Mutating a minibinder against the quinol monooxygenase YgiN

The surface that this binder covered on YgiN, a quinol monooxygenase from Actinomycetes, was made of a helical stretch, a neighbouring strand and the loop between them. It offered methionine, isoleucine and proline side chains, interspersed with glutamines and a few charged residues. All structures and outcomes here were computed, and none was measured in an experiment.

Target sequence: MPEVNVVAVIKAREGKGDELATALTGLANATHGEGGCIHYSLHRGLQDADTFVTVEKWGSQQDLEGHMAAPHMQAAISQFQSLLAGAPTIIPLGAISLDDAEKGIF

Starting binder, 65 residues: NKAITKFNINWAIGMLESGDYSEEDAEEMYKTLRDIKEEEEGTEFGERAEELLELYEEVLEEFNQ

The two are predicted to dock like this:
């Protein structure tokens, strides 16, 4: 089963950036406890502090599906409706092999 | 990706239930639902997207009144 990478772009409503940062931090910390989570990092835009990006690696498609269905994710959807400017953009990705295994993977 | 499709459908439902969204947010979700309907034609997800599209058409019409 191949690993699945994900990038999600998440935008805060006007005035909600700091509250969203706190909520996303909590979600990320909970997500690190999932056995299928190989990597999950959270980033805040340097030029747009209301934009956040997660960079993720899951052990398989099934592991990603388990994450998306997890109770803490389902609970977060309700909380995030009031914090986000629209739906997050979630992009599933397959890695392309590169020569430098250290610099070419995360 | 069915997990992401399901997430987007659930988000669309949550937006309608909350009523807490801008016209731009509704327009973006309408486009996402249209893409789901086309990609999932003949499946349960496609049927759910079609139903939601009808509701979002009404929402968007109300913004233009």
């Amino acid at each position: 089963m191949p690993e699945v990478n994900v990038v999600a772009v998440i935008k805060a409503r006007e005035g909600k950036g700091d509250e969203l940062a706190t909520a996303l931090t909590g979600l990320a910390n909970a997500t690190h406890g999932e056995g299928g989570c190989i990597h999950y990092s959270l980033h805040r835009g340097l030029q747009d502090a209301d934009t956040f990006v997660t960079v993720e690696k899951w052990g398989s498609q099934q592991d990603l599906e388990g994450h998306m269905a997890a109770p803490h994710m389902q609970a977060a959807i309700s909380q995030f409706q009031s914090l986000l400017a629209g739906a997050p953009t979630i992009i599933p990705l397959g890695a392309i092999s590169l020569d430098d295994a250290e610099k070419g993977i995360f | 990706n069915k997990a992401i499709t399901k997430f987007n459908i659930n988000w669309a439902i949550g937006m309608l239930e909350s009523g807490d969204y801008s016209e731009e947010d509704a327009e973006e979700m309408y486009k996402t639902l249209r893409d789901i309907k086309e990609e999932e034609e003949g499946t349960e997800f496609g049927e759910r997207a079609e139903e939601l599209l009808e509701l979002y058409e009404e929402v968007l019409e109300e913004f233009n009144q």

The binder used mainly its first helix, with Phe7 lying against target Met68, Ile77, Pro88 and Ile90, flanked by binder Ala3, Ile4 and Trp11. Each mutant was made from the best design up to that point, called the reference, and compared with it.

The first mutant carried p.Ile4Tyr, at a first-helix position where isoleucine rested on target Ile90 and Pro92. Predicted binding was weaker, so the starting design remained the reference. Tyrosine touched the same strand residues, and binder Phe7 and Ser18 picked up target Met73 and Gln81, but binder Trp11 and Asp25 lost their hold on target Gly86, including a hydrogen bond. The larger ring may have shifted the binder at the expense of the target loop.

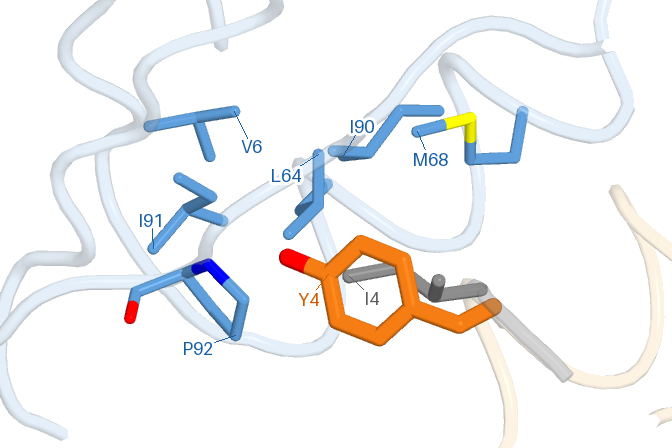
Binder p.Ile4Tyr near target Ile90 and Pro92, with the old side chain in gray, the new one in orange and target residues in blue. Here and below, any dashes link polar atoms that lie close in one sampled model; the discussion ignores those that don't recur across predictions.

Next, p.Ile4Leu was combined with p.Trp11Thr. Ile4 covered the target strand, while Trp11, further along the same helix, spread over target Ile77, Phe80, Gln81, Leu84, Gly86, Ala87 and Pro88 and made a backbone hydrogen bond to Gln81. The pair was strongly disfavored by the calculation and was dropped. The binder could no longer be placed reliably, leaving no new contacts to interpret. Threonine is small and a poor helix former, so it plausibly left a broad nonpolar patch uncovered, but its effect could not be separated from that of the leucine.

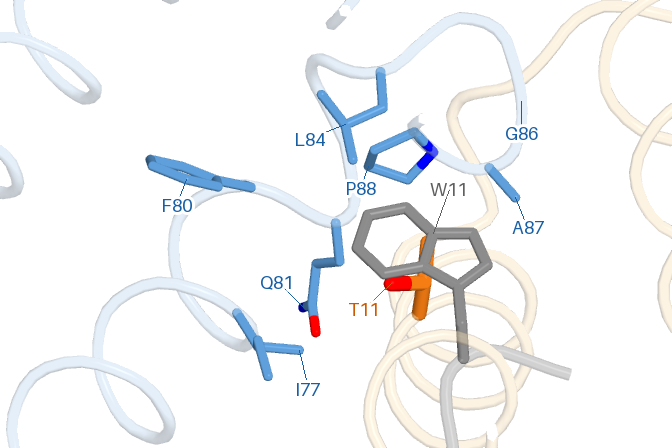
Binder p.Trp11Thr with target Ile77, Phe80, Gln81, Leu84 and Pro88.

The mutation p.Gly14Asn put a side chain on a first-helix residue that had only grazed target Gln81. Predicted binding was essentially unchanged, and glycine stayed. Asparagine did lie against Gln81, but a contact between polar groups that are comfortable in water may have offered little net benefit.

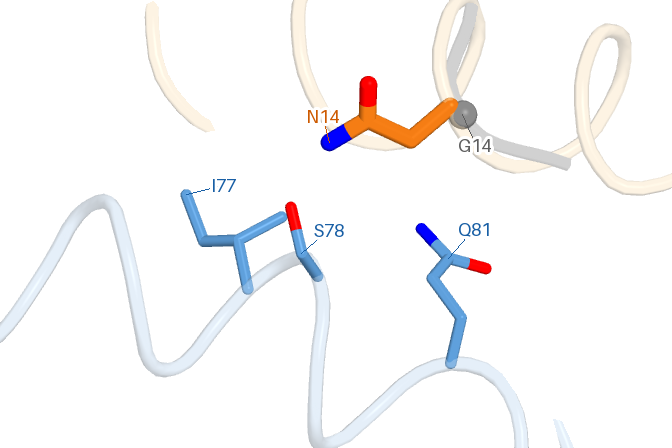
Binder p.Gly14Asn beside target Ile77, Ser78 and Gln81.

With p.Trp11Leu, an aliphatic side chain replaced the indole that spanned the target from Ile77 to Pro88. This mutant was predicted to bind more weakly and was set aside. Leucine reached only target Phe80, Leu84 and Ala87. Binder Phe7 moved off target Ile90 toward Met73 and Phe80, and the binder lost both the Asn1 hydrogen bond to target Gln61 and the Asp20 salt bridge to target Arg13. Such widespread changes suggested that the large ring helped to position this version of the binder.

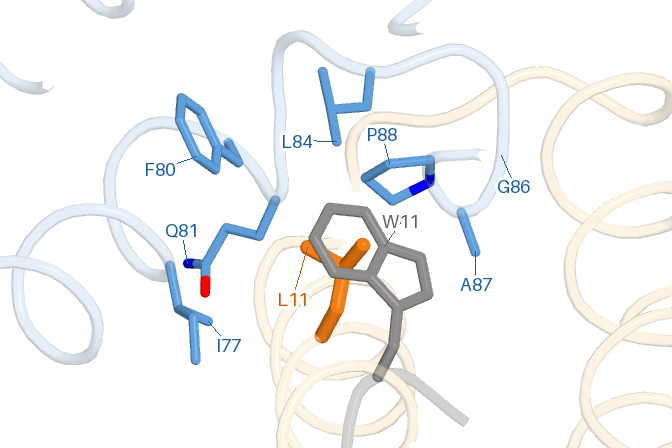
Binder p.Trp11Leu among target Ile77, Phe80, Leu84 and Ala87.

Another first-helix mutation, p.Asn10Gln, added a methylene to a residue with no lasting target contact. Predicted binding was much stronger, and this mutant became the reference. Gln10 hydrogen-bonded to target Gln74 and leaned on Ile77. Binder Ala3, Phe7 and Ser18 also gained contacts with target Leu64, Met73 and Gln81, respectively, although Trp11 let go of target Gly86. The extra reach probably brought the amide to a partner, and glutamine's greater helix propensity may have helped too.

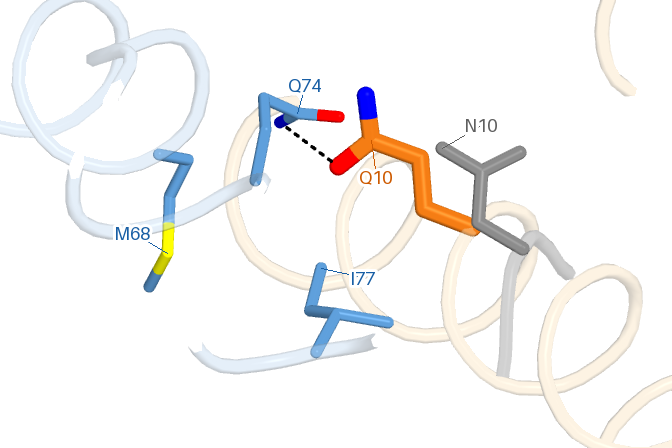
Binder p.Asn10Gln with target Met68, Gln74 and Ile77.

On that background, p.Ala3Phe enlarged a residue near the start of the helix that sat against target Leu64 and Glu65. It was predicted to impair binding severely, and alanine was retained. The ring touched target Leu64, Met68 and Ile90, but the hydrogen bond from binder Gln10 to target Gln74 disappeared. A likely explanation was that the helix lay too close to the target here to take a ring without being displaced.

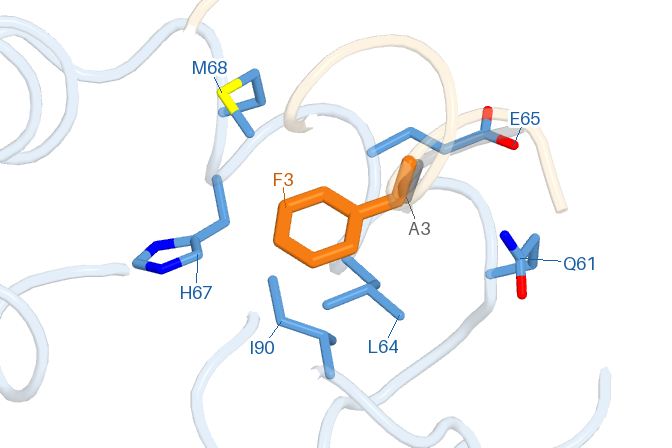
Binder p.Ala3Phe near target Leu64, Glu65, Met68 and Ile90.

In the second helix, p.Asp25Trp replaced an aspartate that by then only brushed target Ala85 and Gly86. The mutant was predicted to bind far more weakly and was discarded. Tryptophan lay against target Gln81, Ala85 and Gly86, while the distant binder Ala3 lost target Leu64. Bulk at this edge may have tilted the binder, though the contacts alone did not explain so large an effect.

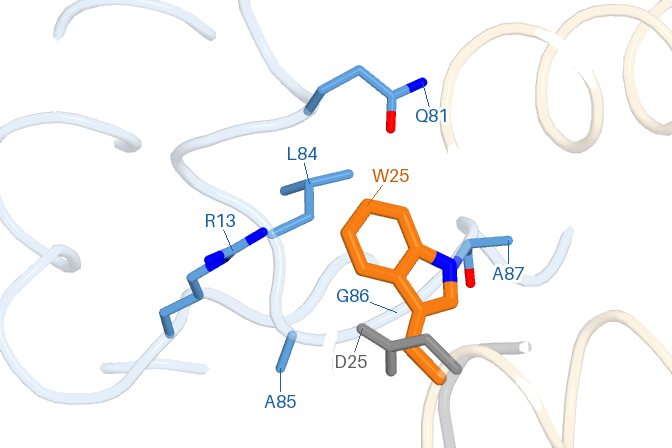
Binder p.Asp25Trp beside target Gln81, Ala85 and Gly86.

The mutations p.Lys2Arg and p.Gly14Ala came together in the first helix, where Lys2 had touched target Glu65 and Gly14 had skimmed Gln81. The calculation favored the pair, and both entered the reference. Arg2 stayed on Glu65, and Ala14 settled against Gln81. Binder Lys6 formed a salt bridge with target Glu65 and Gln10 hydrogen-bonded to the backbone of target Met68, while Phe7 lost target Met73. Alanine could have steadied the helix as well as filling a small gap, but neither mutation was tested alone.

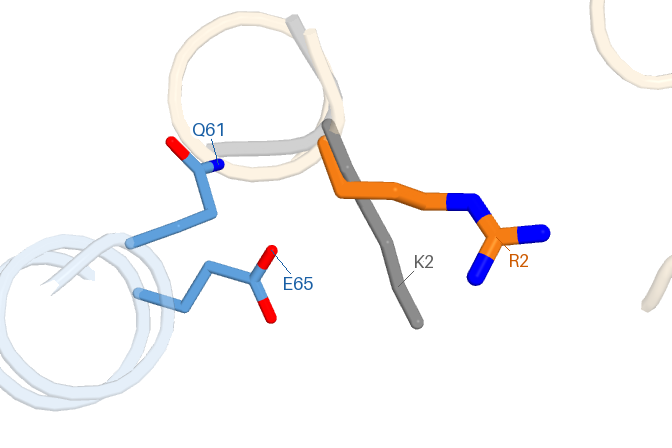
Binder p.Lys2Arg with target Gln61 and Glu65.

Then p.Lys6Ile exchanged the first-helix lysine that lay along target Glu65, and paired with its charge, for a branched hydrocarbon. It was predicted to strengthen binding and was carried forward. Ile6 kept contact with Glu65 and added target Met68 and Ala69, and binder Phe7 regained target Met73. Covering nonpolar surface was apparently worth more than the salt bridge, which is reasonable because water competes well for accessible charges.

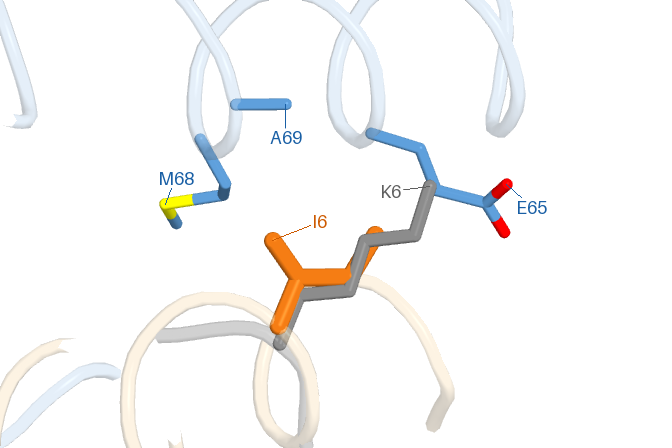
Binder p.Lys6Ile next to target Glu65, Met68 and Ala69.

The mutation p.Gln10Met removed the amide from a residue that hydrogen-bonded to the target Met68 backbone and touched Ile77. The calculation showed no clear preference, so glutamine remained. Methionine lay against target Met73, Gln74 and Ile77, while binder Phe7 lost Met73. Added packing seemed to make up for the missing hydrogen bond, suggesting that reach mattered more here than polarity.

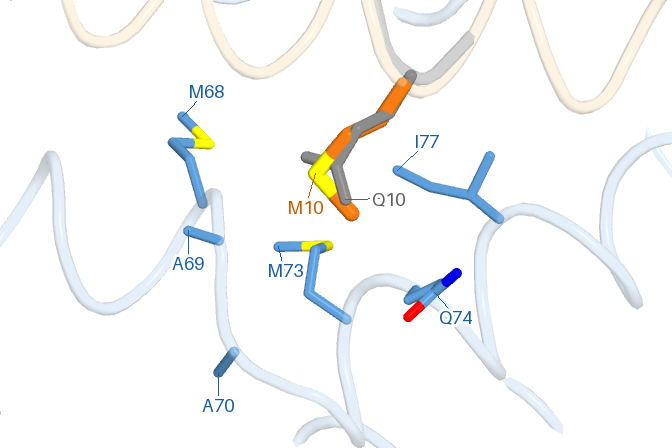
Binder p.Gln10Met among target Met68, Met73, Gln74 and Ile77.

The substitution p.Trp11Leu then recurred in the updated reference, where tryptophan covered target Ile77, Phe80, Gln81, Leu84, Ala87 and Pro88. This time predicted binding was about the same, and Trp11 was kept. Leucine touched target Ile77, Gln81 and Ala87. Binder Met15 came against target Gln81, Ser18 hydrogen-bonded to it, and Gln10 touched target Gln74. The mutations accumulated since the earlier test had perhaps made the interface less dependent on the indole, a reminder that a result belongs to the background in which it was obtained.

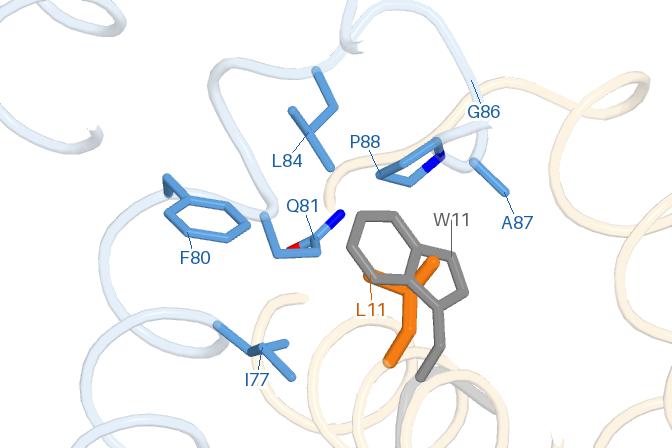
Binder p.Trp11Leu with target Ile77, Phe80, Gln81 and Ala87.

At the same position, p.Trp11Tyr offered a smaller aromatic ring to the target patch that tryptophan covered between Ile77 and Pro88. It was predicted to bind about as tightly as the reference and was not adopted. Tyrosine kept the old partners except target Phe80. Target Gln81 gained a contact with binder Met15 and hydrogen bonds with Ser18 and the Asp20 backbone, which may have compensated for the smaller ring.

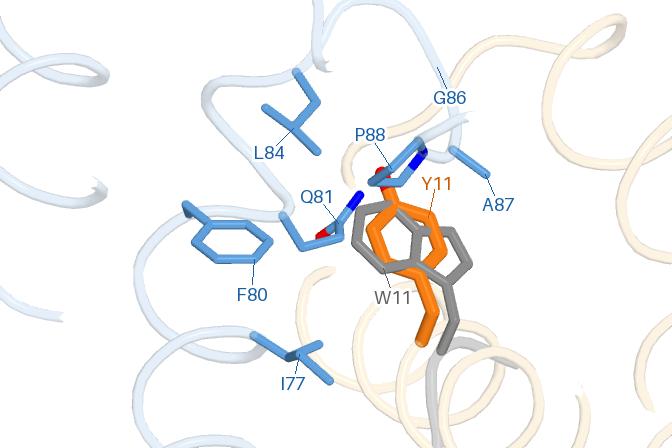
Binder p.Trp11Tyr among target Ile77, Phe80, Gln81, Leu84 and Pro88.

At the amino terminus, p.Asn1Val was paired with p.Ala3Lys. Asn1 had hydrogen-bonded to target Gln61 and touched Pro92, and Ala3 had faced target Leu64 and Glu65. Predicted binding was far weaker, and neither mutation was kept. No dependable bound arrangement emerged. Valine lacks a hydrogen-bonding side chain, and lysine may have crowded position 3 as phenylalanine seemed to, but either or both could have been responsible.

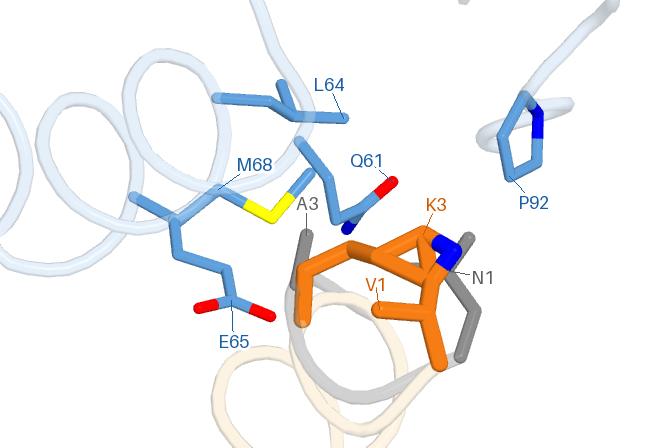
Binder p.Asn1Val and p.Ala3Lys near target Gln61, Leu64, Glu65 and Pro92.

The mutation p.Ile4Asp placed a carboxylate where isoleucine met target Ile90 and Pro92. It was predicted to weaken binding, so the reference stood. Aspartate made only glancing contact with Pro92, and binder Ala3 lost target Glu65. A short, charged side chain was presumably a poor match for this nonpolar part of the strand.

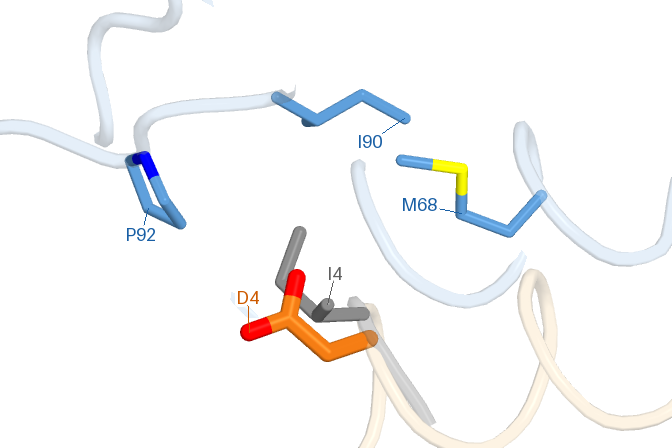
Binder p.Ile4Asp beside target Met68, Ile90 and Pro92.

Further along the second helix, p.Glu40Trp changed a residue with no persistent target contact. The calculation was indifferent, and glutamate stayed. Tryptophan did not engage the target either, probably because it was too far away. Elsewhere, binder Arg2 gained a salt bridge with target Glu65 and Phe7 lost target Met73.

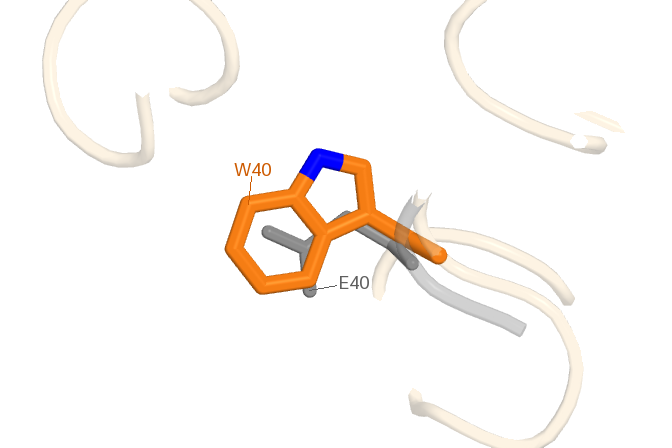
Binder p.Glu40Trp, with no target residue near enough to be drawn.

Another mutant combined p.Ala14Val and p.Asp25Asn. Ala14 had rested on target Gln81, whereas Asp25 no longer touched the target consistently. Predicted binding hardly moved, leaving the reference as it was. Val14 reached target Ile77 as well as Gln81, and Asn25 hydrogen-bonded to the target Ala85 backbone. Binder Ser18 and the Asp20 backbone gained hydrogen bonds to Gln81, but Trp11 lost target Pro88. That loss, or valine's lower helix propensity, may have offset the gains.

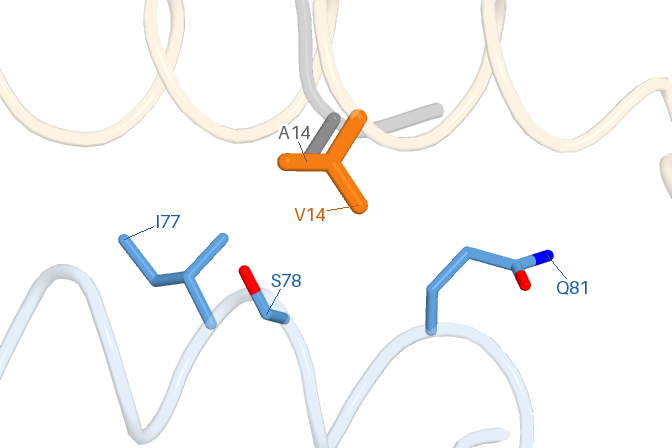
Binder p.Ala14Val with target Ile77, Ser78 and Gln81.

The best design overall therefore carried p.Lys2Arg, p.Lys6Ile, p.Asn10Gln and p.Gly14Ala. It was predicted to bind much more tightly than the starting binder, with a confidently modelled interface.

Final sequence: NRAITIFNIQWAIAMLESGDYSEEDAEEMYKTLRDIKEEEEGTEFGERAEELLELYEEVLEEFNQ

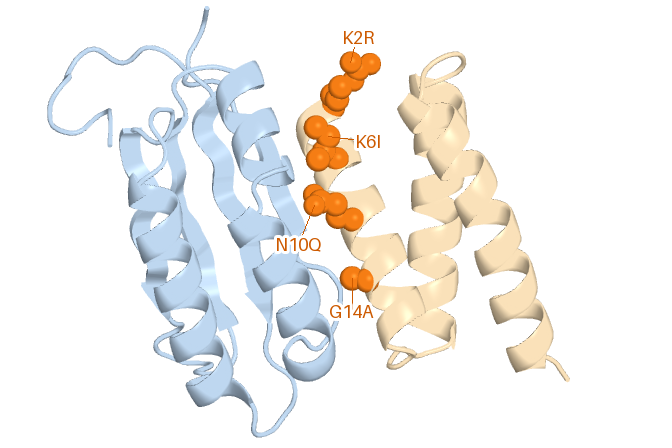
The final complex, with the target in pale blue, the binder in pale orange and the side chains that differ from the start as orange spheres.

Taken together, the predictions favored a helix with a largely nonpolar face: Ile4 on target Ile90 and Pro92, Ile6 on target Met68 and Ala69, and Phe7, which was never varied, between target Met68, Ile77 and Pro88. Binder position 10 did best with a side chain long enough to reach target Ile77, either glutamine or methionine. Position 11 suited a large hydrophobic residue, with tryptophan covering the most, although leucine and tyrosine were tolerated in the improved background. Around this core, the favored design had Asn1 at target Gln61, a small Ala3 at Leu64 and Asp20 at Arg13, along with Arg2 at target Glu65 and Ala14 at Gln81, which were favored as a pair.

The predictions argued against bulk at binder position 3, tryptophan at 25, and either aspartate or tyrosine at 4. They also disfavored Leu4 together with Thr11, and Val1 together with Lys3. On this surface, the calculation favored modest changes in reach and shape that left the rest of the helix seated.